Scientist: The surface this antibody Fv covers is a mostly helical face of the PTS system cellobiose-specific IIA protein from an Erysipelotrichaceae bacterium.

The target sequence is: MKNMELTCFNIISNAGAAKSAFLDALSAIKIKQFDSAKTKLKEGEHFLREAHKTHMGIISQEASGIKTEFSLLLMHAEDQINTAEIIKILVDELIQLYPKK

The starting antibody is: VH: EVQLVESGGGLVQPGGSLRLSCAASGFSLSYFVIHWVRQAPGKGLEWVASINLLFGSTSYADSVKGRFTISADTSKNTAYLQMNSLRAEDTAVYYCARSQFYGPALAILYWGQGTLVTVSS VL: DIQMTQSPSSLSASVGDRVTITCRASQSIGDNLAWYQQKPGKAPKLLIYSASGLQSGVPSRFSGSRSGTDFTLTISSLQPEDFATYYCQQSDLDDDIILTFGQGTKVEIK

Folding the sequences together gives this model.
């Protein structure tokens, strides 16, 4: 019980950190701080990878036949990963709208 | 930008009370563990308290148990440290801090600037 | 109940020296240890996470390692900006979240 709660919290926290980093990158682009934006994007990608790694551990366990019990916390962790992925995709597209010159 | 800004420090007499605030921006307090860490003048870092809002759990160093209370108001995205029965040894700079998970481990990536609490007659 | 014993409490070194700082945990903590740098008047800065992971933006001259319950922070070639106090920190996640810092190591540049 507590181990699964910490796992979900780990996912939620890393997804949240990724979202913040991606949005900070967009803000940096808006004021032409391109090196800062590049750093923020890499930071966001790192946190997103950490969230996916932890999440993949749950998926792998379920694929091997060990069923995961439903919980609202697990559902929330799933939502936060998906939200971070969507924000990454949108930020990548929005950055392309800003001139690099 | 992730920021933590402490306030509420000042001069207080022994036995007095003080409430510190930590205003967070750029992230939701609900998704992270928030800590108070203090540092007495010329001394090392000492963990004081932690709060996990998602689970409603708090923890305290033995030196402050029963005297200090960590809390948060999610509508203001602000954490608090209520300090009662203050002693001279509570004199320190108090930092608000946010942990980051790195795999199963925690480390503190974001710190506030600190607020000074002086307990003196 | 986990105690962190950090040594030395201070040291003096010259630019270019290899510097090592040690923390010992009173029991097994796996890789759940971080290293921080603190300059006077400033908040601490994360250097190393998970015993050996280098935080983004930290120079590669910093490294961390573990042998059992002994943890080492190494600065391969000391620079003038490395004058600071260094802390190790562990987190205990078994029941409640509890943090423990080492006593600190002050590094002075000759």
């Amino acid at each position: 019980m507590k181990n699964m709660e910490l796992t979900c919290f780990n996912i939620i926290s890393n997804a949240g950190a990724a979202k913040s980093a991606f949005l900070d990158a967009l803000s940096a682009i808006k004021i032409k701080q391109f090196d800062s934006a590049k750093t923020k994007l890499k930071e966001g990608e790192h946190f997103l990878r950490e969230a996916h790694k932890t999440h993949m551990g749950i998926i792998s366990q379920e694929a091997s036949g060990i069923k995961t019990e439903f919980s609202l916390l697990l559902m929330h962790a799933e939502d936060q990963i998906n939200t971070a992925e969507i924000i990454k995709i949108l930020v990548d597209e929005l950055i392309q709208l800003y001139p690099k010159k | 930008e992730v920021q933590l800004v402490e306030s509420g420090g000042g001069l207080v007499q022994p036995g007095g009370s003080l409430r510190l605030s930590c205003a967070a921006s750029g992230f939701s307090l609900s998704y992270f563990v928030i800590h108070w860490v203090r540092q007495a003048p010329g001394k090392g870092l000492e963990w004081v308290a932690s709060i996990n809002l998602l689970f409603g759990s708090t923890s305290y160093a033995d030196s402050v148990k029963g005297r200090f209370t960590i809390s948060a108001d999610t509508s203001k995205n602000t954490a608090y440290l209520q300090m009662n029965s203050l002693r001279a040894e509570d004199t320190a700079v108090y930092y608000c801090a946010r942990s980051q998970f790195y795999g199963p481990a925690l480390a503190i990536l974001y710190w506030g600037q600190g607020t000074l609490v002086t307990v003196s007659s | 109940d986990i105690q962190m014993t950090q040594s030395p409490s201070s040291l003096s070194a010259s630019v270019g020296d290899r510097v090592t700082i040690t923390c010992r945990a009173s029991q097994s903590i796996g890789d759940n240890l971080a290293w921080y740098q603190q300059k006077p008047g400033k908040a601490p800065k994360l250097l190393i996470y998970s015993a050996s992971g280098l935080q983004s933006g930290v120079p590669s001259r910093f490294s961390g390692s573990r042998s059992g319950t002994d943890f080492t922070l190494t600065i391969s070639s000391l620079q003038p900006e490395d004058f600071a106090t260094y802390y190790c920190q562990q987190s205990d996640l078994d029941d409640d979240i509890i943090l423990t810092f080492g006593q600190g190591t002050k590094v002075e540049i000759k």

Colleague: Every structure and binding effect we discuss is computed, not measured. Residues are numbered sequentially along each chain, rather than by an antibody convention. Each step mutates the parent, meaning the best design so far.

Scientist: What happens to binding when the antibody carries heavy Tyr31Asp?

Colleague: Predicted binding improves, so this becomes the parent. In CDR-H1, aspartate keeps the packing against target Ile12 and the backbone hydrogen bond to target Ser13, but gives up tyrosine's contacts with target His76. Those changes alone don't explain the gain.

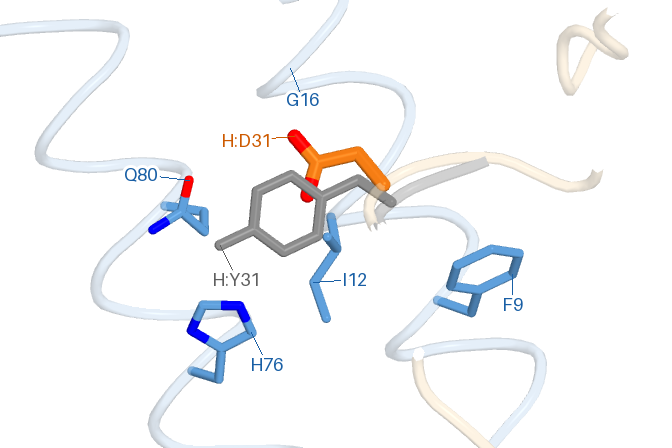
Heavy Tyr31Asp, with the old side chain gray, the new one orange, and target Phe9, Ile12, Gly16, His76 and Gln80 blue. Only one of the repeated predictions is pictured each time, with dashes for its possible hydrogen bonds; the text goes by what most predictions agree on, which may be fewer bonds.

Scientist: Is binding gained or reduced with heavy Phe101Tyr?

Colleague: Reduced, in the prediction. This CDR-H3 phenylalanine nestles against target Leu6, Phe9, Asn10 and Ser13. Tyrosine loses Leu6 and Ser13, suggesting that its hydroxyl fits poorly, and new contacts elsewhere don't compensate.

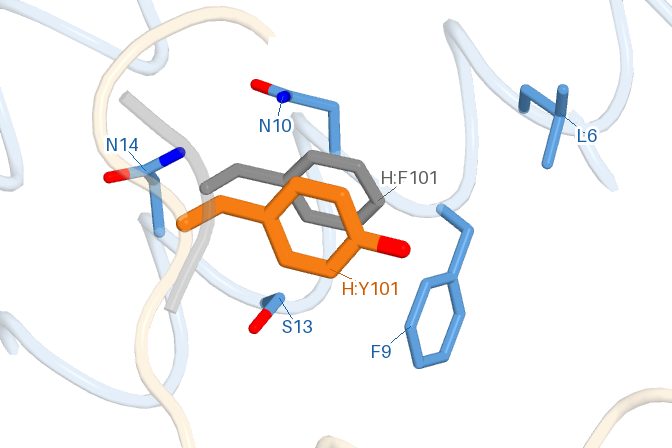
Heavy Phe101Tyr beside target Leu6, Phe9, Asn10, Ser13 and Asn14.

Scientist: How would you characterise the impact of heavy Phe27Ile on the bound state?

Colleague: The modelled complex is destabilised. Either CDR-H1 side chain only grazes target Ser20, but heavy Gly26 loses its backbone hydrogen bond to that serine, and heavy Leu54 leaves target Leu73. The ring may help shape the loop.

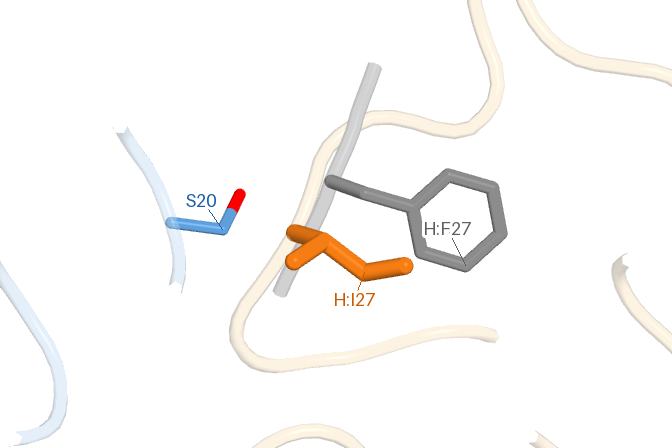
Heavy Phe27Ile beside target Ser20.

Scientist: How does light Asp95Trp look for binding?

Colleague: Unremarkable, with predicted binding about level, so the parent stays. A backbone hydrogen bond from CDR-L3 to target Met1 gives way to a glancing contact, suggesting that bond contributes little.

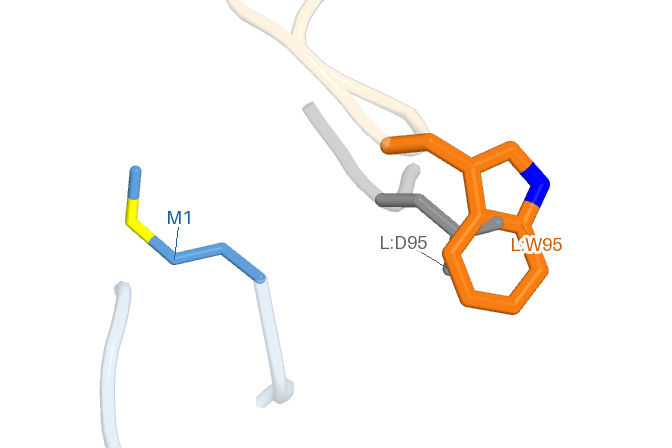
Light Asp95Trp beside target Met1.

Scientist: True or false: with heavy Val33Ser + light Asp95Phe, the antibody no longer binds as well as the parent.

Colleague: True, it is predicted to bind far less well. In the parent, heavy Val33 in CDR-H1 rests against target Phe9, and light Asp95 bonds to target Met1 through the backbone. The variant cannot be placed reliably, so its contacts are unknown. Losing valine's nonpolar surface is a plausible cause, but neither mutation is tested alone.

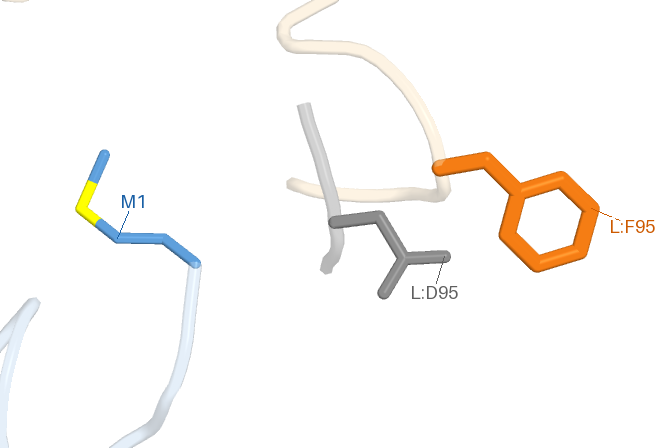
Light Asp95Phe near target Met1, with the variant laid onto the parent's pose.

Scientist: What happens to binding with heavy Asn52Val?

Colleague: It is predicted to improve greatly, and valine is carried forward. Both CDR-H2 residues lean on target Phe9, but a nonpolar side chain probably suits that ring better than an amide does. The gain comes despite heavy Phe55 and light Ile97 releasing target Met1.

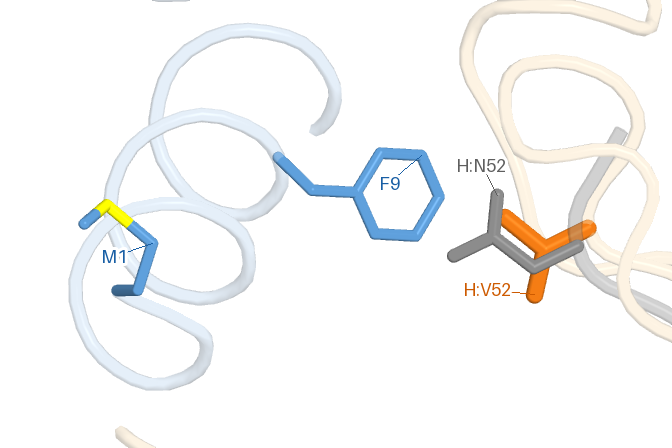
Heavy Asn52Val with target Met1 and Phe9.

Scientist: Is binding gained or reduced with heavy Phe32Val?

Colleague: Sharply reduced, by the computation. The CDR-H1 ring covers target Gly16 and Ala17, whose small size presumably leaves room for a broad side chain. Valine loses both and merely brushes target Phe9, while heavy Asp31 loses its backbone hydrogen bond to target Ser13.

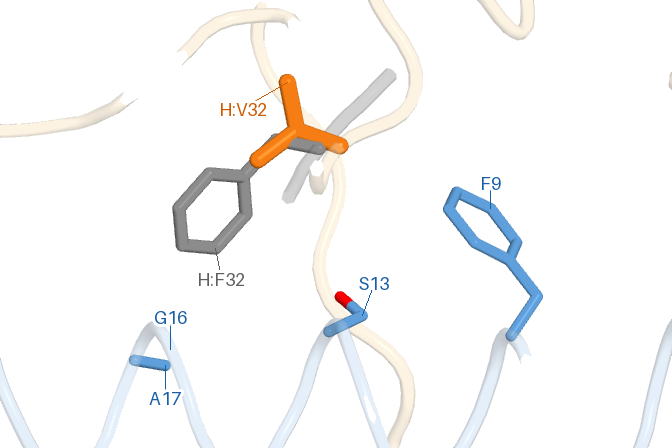
Heavy Phe32Val with target Phe9, Ser13, Gly16 and Ala17.

Scientist: How does heavy Phe27Leu affect the bound state?

Colleague: The predicted complex is strongly destabilised. Leucine sits against target Ser20 more fully than phenylalanine does, and contacts with target Met1 return, so the contacts don't explain it. As with isoleucine, the loop may be missing the ring's support.

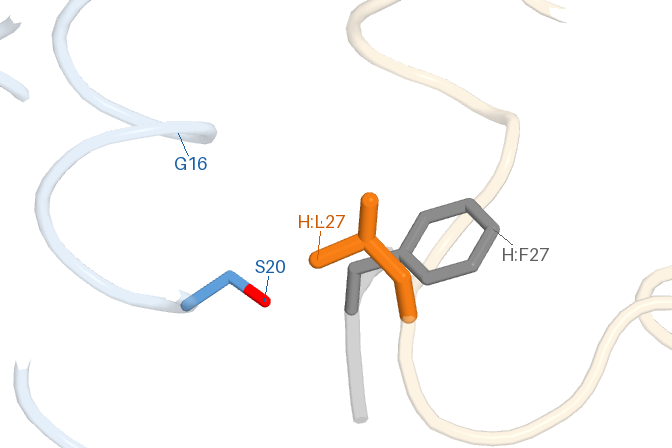
Heavy Phe27Leu with target Gly16 and Ser20.

Scientist: How does heavy Leu53Ala + heavy Pro104Asp look?

Colleague: Promising: predicted binding improves, and both mutations join the parent. Position 53 in CDR-H2 has no lasting target contact either way, while Asp104 in CDR-H3 just reaches target Asn10, unlike proline. Heavy Phe55 regains target Met1, and heavy Leu54 loses target Leu73. None of this clearly explains the gain, and neither mutation can take sole credit.

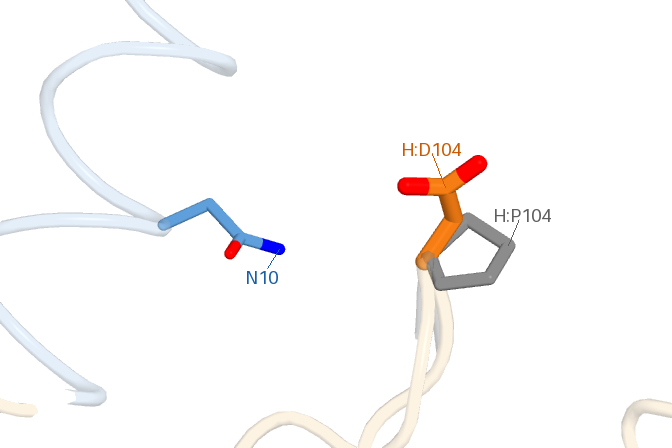
Heavy Pro104Asp beside target Asn10.

Scientist: True or false: with heavy Phe55Leu, binding falls below the parent's.

Colleague: False; it is expected to bind about as well, and the parent stays. Leucine in CDR-H2 still meets target Phe9 and Leu73, trading Met1 for Glu5, while heavy Leu54 picks up target Ile12 and Leu73. Nonpolar bulk seems sufficient here.

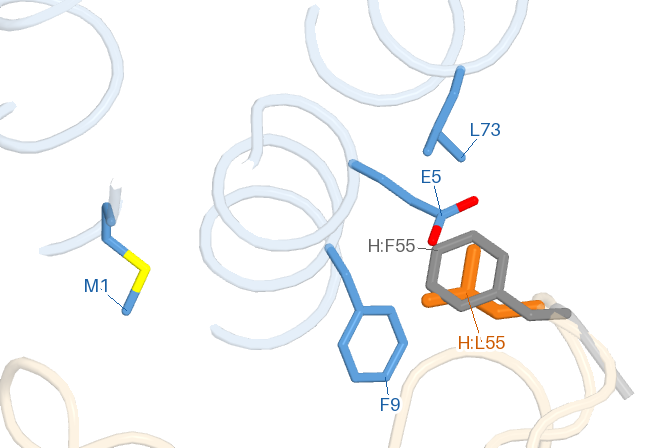
Heavy Phe55Leu with target Met1, Glu5, Phe9 and Leu73.

Scientist: What happens when the antibody carries heavy Tyr102His + heavy Tyr110Asn?

Colleague: Predicted binding deteriorates. In CDR-H3, Tyr102 lies against target Phe47 and Tyr110 hydrogen-bonds to target Lys40. Neither smaller replacement keeps a stable hold on the target, though this step cannot say which loss matters.

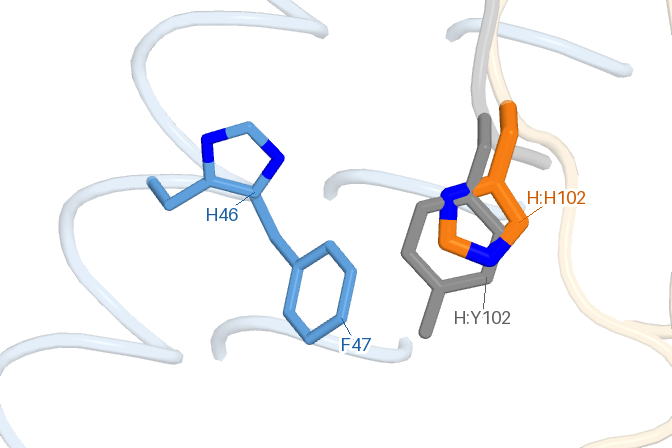
Heavy Tyr102His with target His46 and Phe47.

Scientist: Is binding gained or reduced with light Asp95Ile?

Colleague: Neither; the prediction is essentially unchanged, so aspartate stays. Both residues only skim target Met1. Together with the tryptophan result, that suggests a tolerant position.

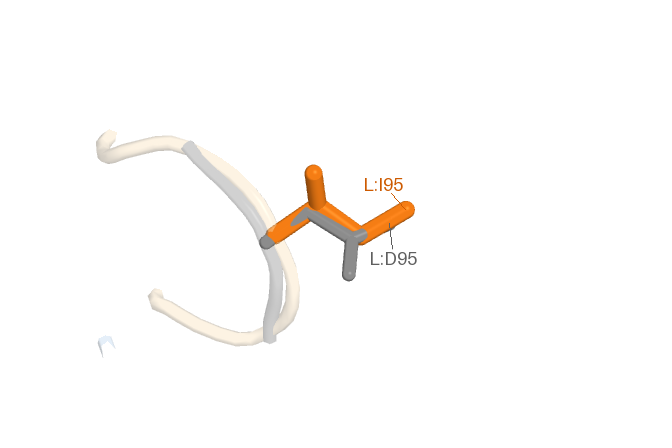
Light Asp95Ile, with no target residue close enough to draw.

Scientist: How would you characterise the impact of light Asp94Ala?

Colleague: The modelled bound state is about as stable, and the parent stands. This CDR-L3 aspartate has only a faint contact with target Met1, so alanine apparently gives up little by losing it.

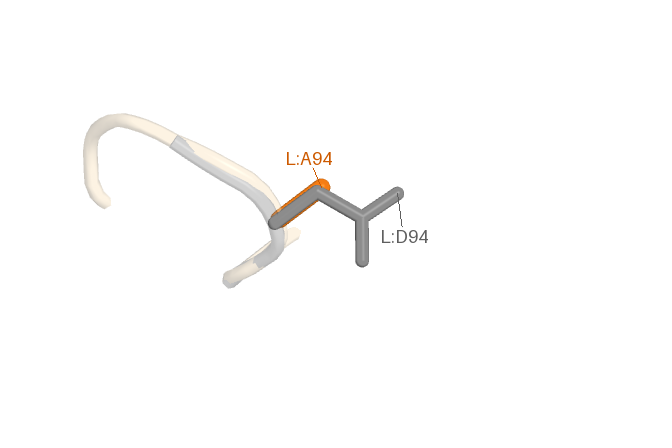
Light Asp94Ala, with no target residue near enough to show.

Scientist: How does light Gln55Gly look for binding?

Colleague: Unremarkable: computed binding holds level, and glutamine stays. Its hydrogen bond from CDR-L2 to target Glu43 disappears in the variant, but light Ser56 forms one instead, which may compensate.

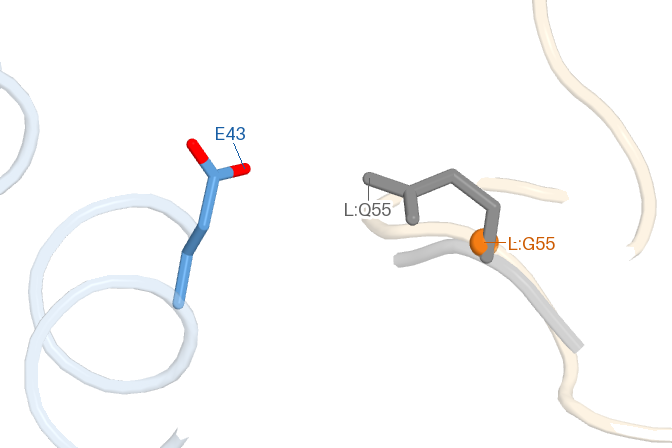
Light Gln55Gly beside target Glu43.

Scientist: True or false: with heavy Leu109Ile, the antibody binds less well than the parent.

Colleague: False; predicted binding is much the same, so the parent is kept. CDR-H3 loses a marginal contact with target Glu43, while heavy Gln100 gains one with target Ala17.

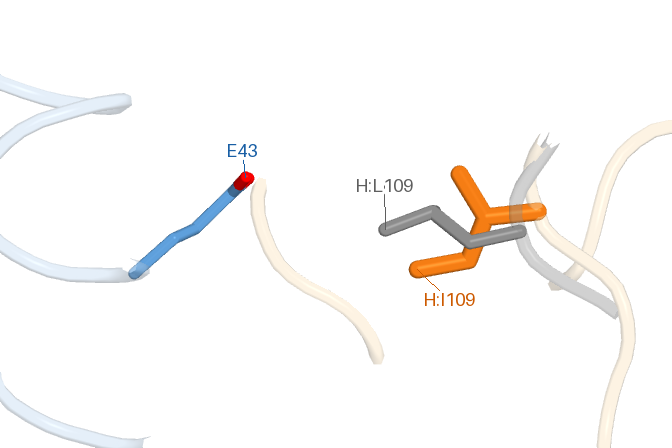
Heavy Leu109Ile near target Glu43.

Scientist: What happens to binding with heavy Phe101Thr?

Colleague: It is predicted to deteriorate badly. Threonine keeps target Ser13 but loses Leu6, Phe9 and Asn10. Since tyrosine also falls short, this site appears to want a large ring without a polar tip.

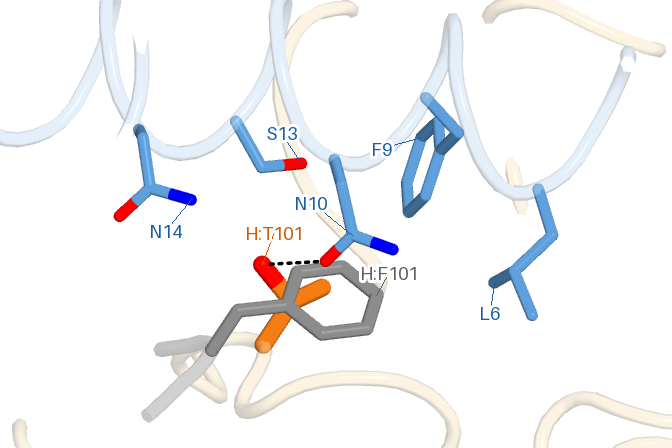
Heavy Phe101Thr with target Leu6, Phe9, Asn10, Ser13 and Asn14.

Scientist: Which design ranks highest overall?

Colleague: The one carrying heavy Tyr31Asp + Asn52Val + Leu53Ala + Pro104Asp, predicted to bind far better than the start. Its interface is confidently modelled and includes a salt bridge from heavy Asp31 to target Lys19, a possible reason for that mutation's benefit.

Its sequence is: VH: EVQLVESGGGLVQPGGSLRLSCAASGFSLSDFVIHWVRQAPGKGLEWVASIVALFGSTSYADSVKGRFTISADTSKNTAYLQMNSLRAEDTAVYYCARSQFYGDALAILYWGQGTLVTVSS VL: DIQMTQSPSSLSASVGDRVTITCRASQSIGDNLAWYQQKPGKAPKLLIYSASGLQSGVPSRFSGSRSGTDFTLTISSLQPEDFATYYCQQSDLDDDIILTFGQGTKVEIK

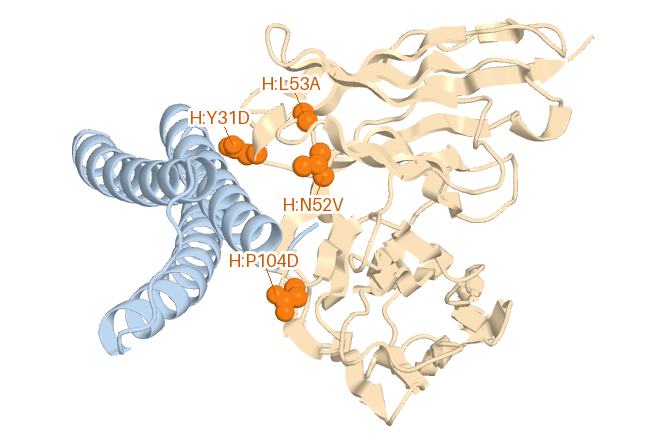
The whole final complex, with the target pale blue, the antibody pale orange and side chains that differ from the start as orange spheres.

Scientist: So what does this target want from a binder?

Colleague: The predictions favor nonpolar heavy-chain residues around target Phe9: Val33, Val52, Leu54, and phenylalanine or leucine at 55. They favor phenylalanine at heavy 101 on that same patch, at heavy 32 over target Gly16 and Ala17, and at heavy 27, perhaps for loop support. Aspartate suits heavy 31, and heavy Ala53 and Asp104 are favored as a pair. Light 55, 94 and 95 and heavy 109 tolerate the single mutations tried.

They argue against shrinking the rings at heavy 27, 32 or 101, adding a hydroxyl at heavy 101, shortening heavy Tyr102 and Tyr110 together, or combining heavy Val33Ser + light Asp95Phe.